The target is the GP-PDE domain-containing protein from Arthrobacter.

Target sequence: MAEKAESNVPGRHIPLVVGHRGNSGFAPENTAAAFAQAAVAGANMIETDVRLTADGELFLFHDETGVRTTNVAQVYPLRAEDPITSFTAGELRRLDAGAHFGPEYAGEPIVFLSELPAALGFELGVNLEIKSPVSSPGVEQELALMLAGNRDWAQLLETQQLAVSSFDPASVSRLADLHLPAWQLVSTDPDAVLLARTDPRVRGVVADHRCLTAQGAAAVRAAELGLWVYTVNSDADTAAVLALGVDAVITDFPGNLLAPAVAGGPADAGRDTSEEPPAVPVVR

Starting binder: MTPEEAYRLAMEAARAGDVEAFLFYPYVFFREARRLSAGSSRGEREDLLRDVFRFFRRFYRKYFLQ

All structures and effects on binding are computed estimates, untested by experiment.

The sequence containing Y7I is predicted to bind more loosely than the starting design. In the binder's first helix, Y7 rests against target P277, a favorable pairing of rings. The variant cannot be placed reliably on the target, so its contacts are uncertain.

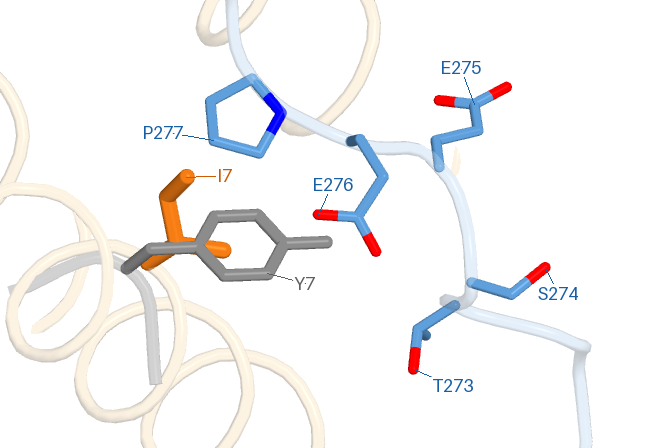
Y7I laid onto the starting pose near target E275 and P277, with the old side chain gray, the new one orange and target residues blue. The close-ups each come from a single predicted structure, whose polar contacts are dashed; the text goes by what most predictions agree on, which may be fewer bonds.

The E20P+L23F variant is expected to bind far more tightly than the start and becomes the running best. In the second helix, P20 keeps the glutamate's contact with target F26. F23 retains target Q37, V40 and A41, adds F26, and forms a backbone hydrogen bond to Q37. The pose shifts, and binder V19 also meets F26. Better nonpolar coverage of that ring may explain the gain, though neither swap is tested alone.

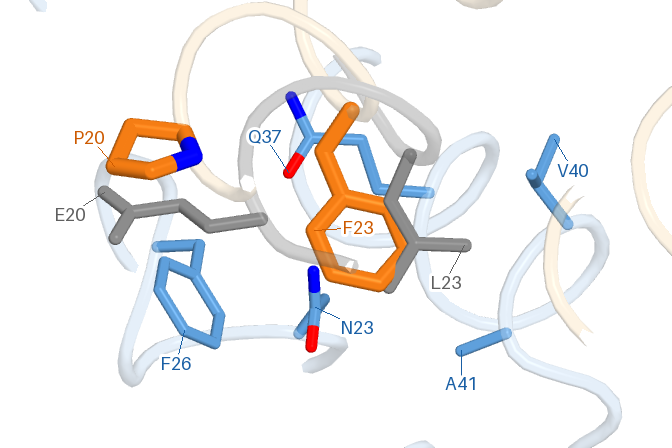
E20P+L23F beside target F26, Q37, V40 and A41.

With Y7I on this new background, predicted affinity falls sharply. Y7 here both lies against target P277 and hydrogen-bonds to the backbone of E275, whereas isoleucine only grazes V280. Losing both ring and hydroxyl probably loosens the hold on this target loop.

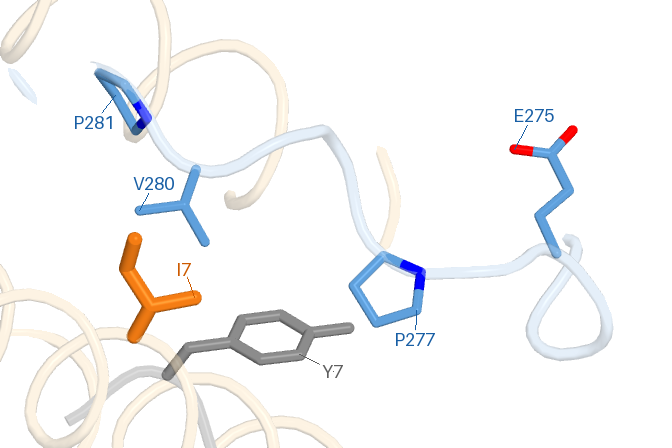
Y7I near target E275, P277 and V280.

The model says P26A strengthens the interface, and the swap is carried forward. Both residues touch target V40, so the contacts do not explain the gain. Alanine may simply suit the second helix better, since it has the backbone hydrogen-bond donor that proline lacks.

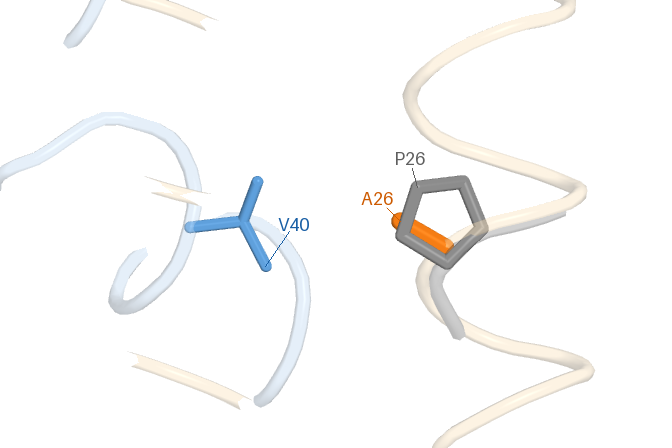
P26A beside target V40.

The sequence containing R50N+V52Y is predicted to bind more loosely than the running best. In the third helix, N50 trades a salt bridge with target E123 for a hydrogen bond to the backbone of G121. Y52 keeps target P278 and adds a hydrogen bond to the backbone of A279. These new bonds come with rearranged packing along the second helix, and either swap could be responsible for the loss.

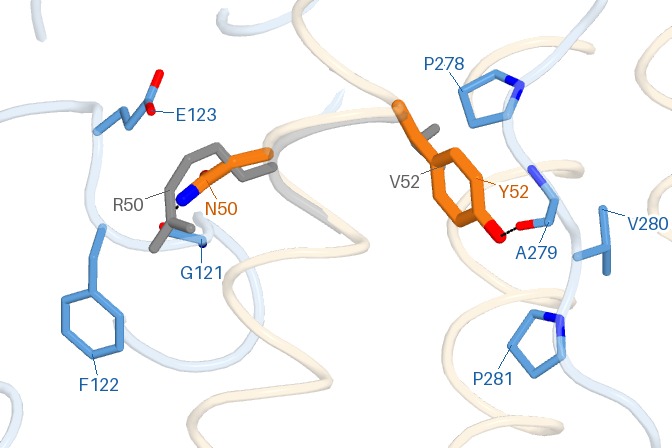
R50N+V52Y with target G121, E123, P278 and A279.

The Y27G+R42E variant is expected to bind far less tightly than the running best. Binder Y27 covers target A32, A33 and A36 and hydrogen-bonds to E108. Glycine keeps none of this and tends to destabilize helices. At binder position 42, a salt bridge with target D152 gives way to neighboring negative charges. Both changes plausibly hurt.

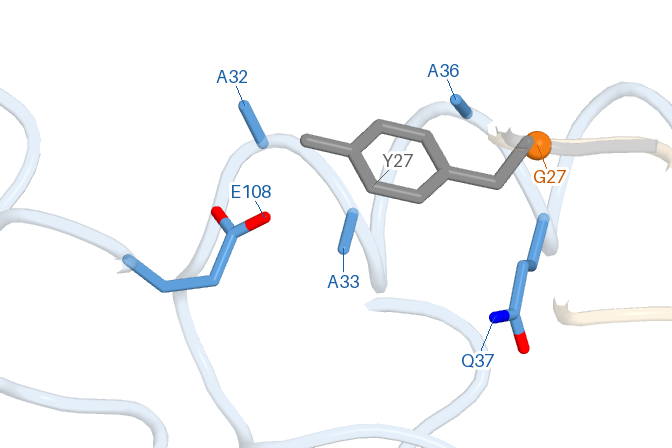
Y27G facing target A32, A33, A36 and E108.

For E46M+R54K, predicted affinity is about level, and the running best stands. M46 keeps the contact with target F122 and removes a negative charge near D152, while K54 loses the arginine's salt bridge to target E123. The effects may cancel, or both may be small.

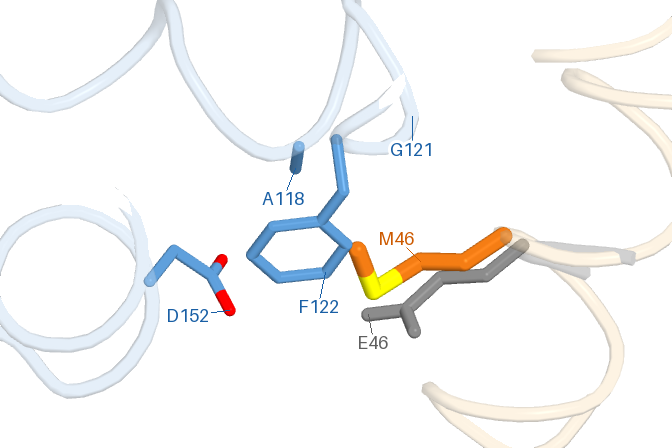
E46M near target F122 and D152.

The model says Y27F+L36P greatly weakens the interface. Lacking the hydroxyl, F27 cannot hydrogen-bond to target E108, and it also loses A32 and A36. P36 gives up the leucine's contacts with target V280 and V283 and may distort the second helix. The cost cannot be divided between the swaps.

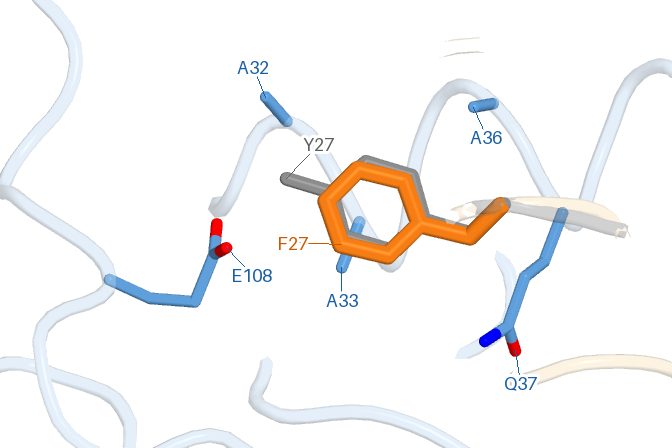
Y27F facing target A32, A33, A36 and E108.

The sequence containing R50P+F59M is predicted to bind with little change and is not kept. M59 lies against target E275 as phenylalanine did. Binder positions 50 and 54 both lose their salt bridges to target E123, perhaps offset by new links from binder R58 and Y63 to target D272 and E275, respectively.

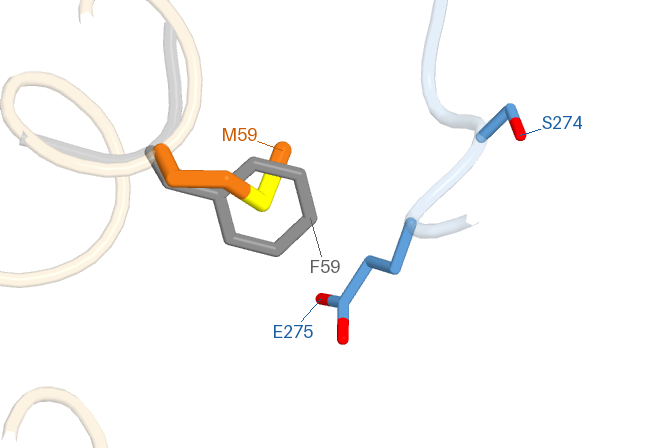
F59M beside target S274 and E275.

The S40W variant is expected to bind about as well as the running best, which stays in place. Tryptophan in this binder loop settles against target P281, which serine only brushes, but the added contact appears to be worth little.

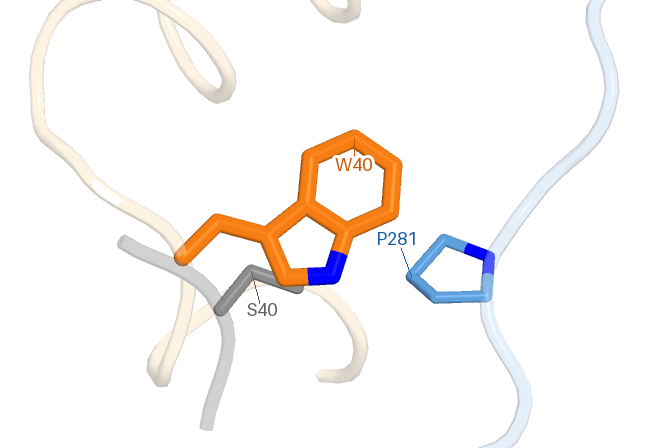
S40W beside target P281.

With R50N alone, predicted affinity is essentially flat, and R50 stays. Asparagine only skims target residues L120 to E123, so the arginine's salt bridge seems dispensable. This points to V52Y as the likelier liability in the earlier pair.

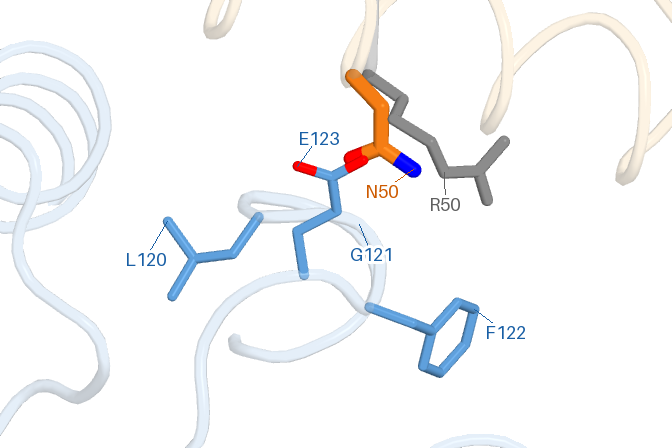
R50N near target L120, G121, F122 and E123.

The model says F23Y+S40W+F53L+F59L strengthens the interface, and all four swaps enter the running best. Y23 keeps the phenylalanine's contacts and adds target N23, a polar neighbor suited to its hydroxyl, while W40 meets target P281. L53 holds target A36 and A39 but releases L120 and E123, and L59 stays against target E275. S40W was neutral alone, so the gain probably involves the other swaps, singly or in combination.

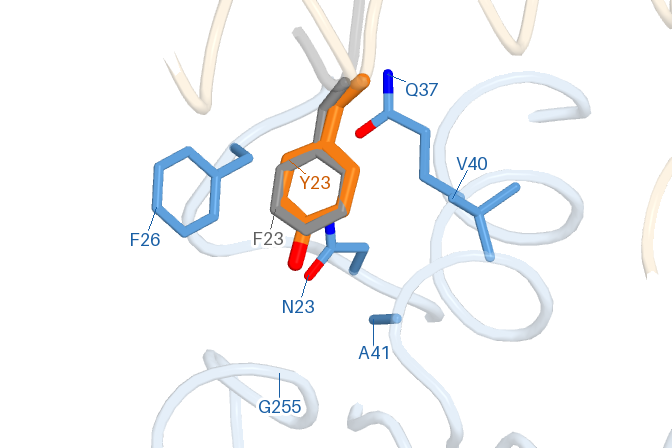
F23Y among target N23, F26, Q37, V40 and A41.

The sequence containing Y23F+F24H+R42G+Y63E is predicted to bind about as tightly as the new running best and is set aside. F23 gives up target N23, while the ring of H24 still rests on target E104 and Y105. G42 loses the salt bridge to target D152, and E63 the hydrogen bond to target E275. These links appear secondary, and the tolerance of G42 casts more suspicion on Y27G in the earlier pair.

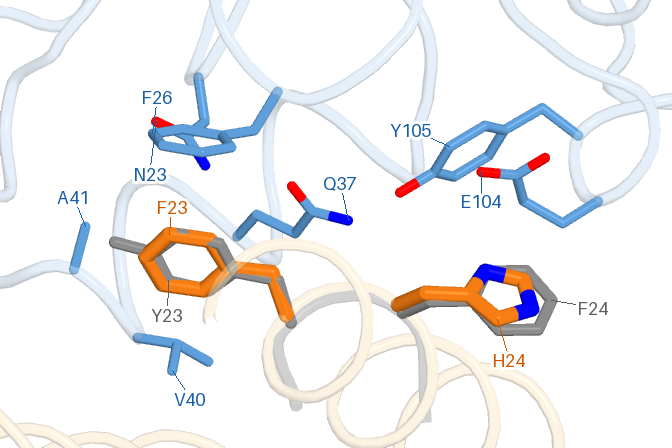
Y23F+F24H with target N23, F26, E104 and Y105.

The L49F+V52L variant is expected to bind less tightly than the running best. F49 loses the leucine's faint contacts with target A118 and G121, while L52 reaches target V280 as well as P278. Elsewhere, binder F30 moves from target A36 and A119 to V40. Both designs that enlarge V52 fare worse, suggesting limited room there, although neither isolates that change.

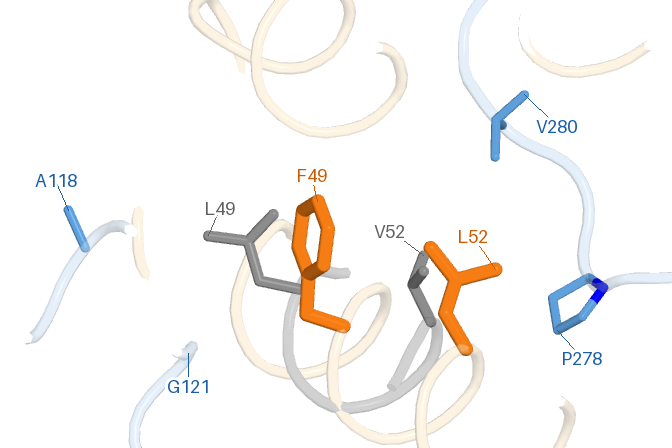
L49F+V52L near target A118, G121, P278 and V280.

For Y23F+F24Y+E46R+K62R, predicted affinity hardly moves, leaving the running best unchanged. Y24 adds a hydrogen bond to the target backbone at E104, and R62 adds one at T273 while preserving the salt bridge to E275. R46 keeps target F122 and Q155 without placing a like charge near D152, and F23 again loses target N23. The extra polar bonds bring no evident net benefit.

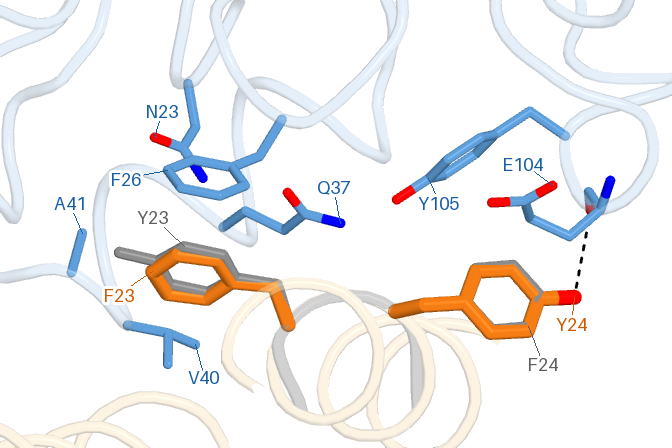
Y23F+F24Y with target N23, F26, E104 and Y105.

The model says E46D+L49G leaves the interface about as strong as before, and neither swap is kept. D46 still touches target F122 and remains close to the negative charge of D152. G49 only grazes target G121, but leucine had little contact to lose.

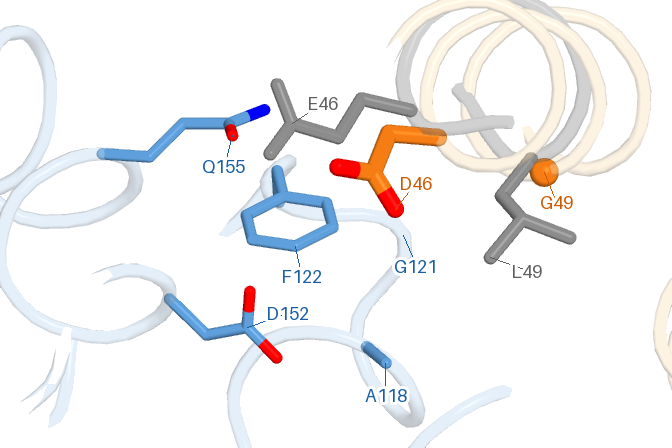
E46D+L49G near target G121, F122 and D152.

The best design overall carries E20P+L23Y+P26A+S40W+F53L+F59L. It is predicted to bind far more tightly than the start, with a confidently modeled interface.

Final binder: MTPEEAYRLAMEAARAGDVPAFYFYAYVFFREARRLSAGWSRGEREDLLRDVLRFFRRLYRKYFLQ

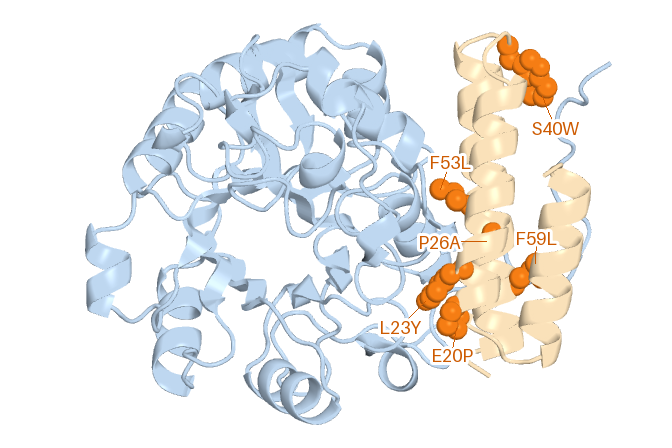
The final complex, with the target pale blue, the binder pale orange and side chains that differ from the start as orange spheres.

Against this target, the predictions favor a second helix that covers the largely nonpolar surface around target F26, V40 and A41. That means proline at binder position 20 together with phenylalanine or tyrosine at 23, and alanine rather than proline at 26. They also favor tyrosines that both pack and hydrogen-bond: Y7 at target P277 and E275, and Y27 at target A32, A33 and E108. Along the target's proline-rich tail, the best design keeps a compact valine at 52 and leucine at 36. Leucines at 53 and 59 belong to a favored combination, though their separate contributions are unknown.

Binder positions 24, 40, 46 and 50 appear more permissive, and several salt bridges can be lost at little predicted cost. The clearest swap to avoid is Y7I. On the evidence of paired swaps, the predictions also discourage stripping the ring or hydroxyl from Y27, placing proline at 36 and adding bulk at 52.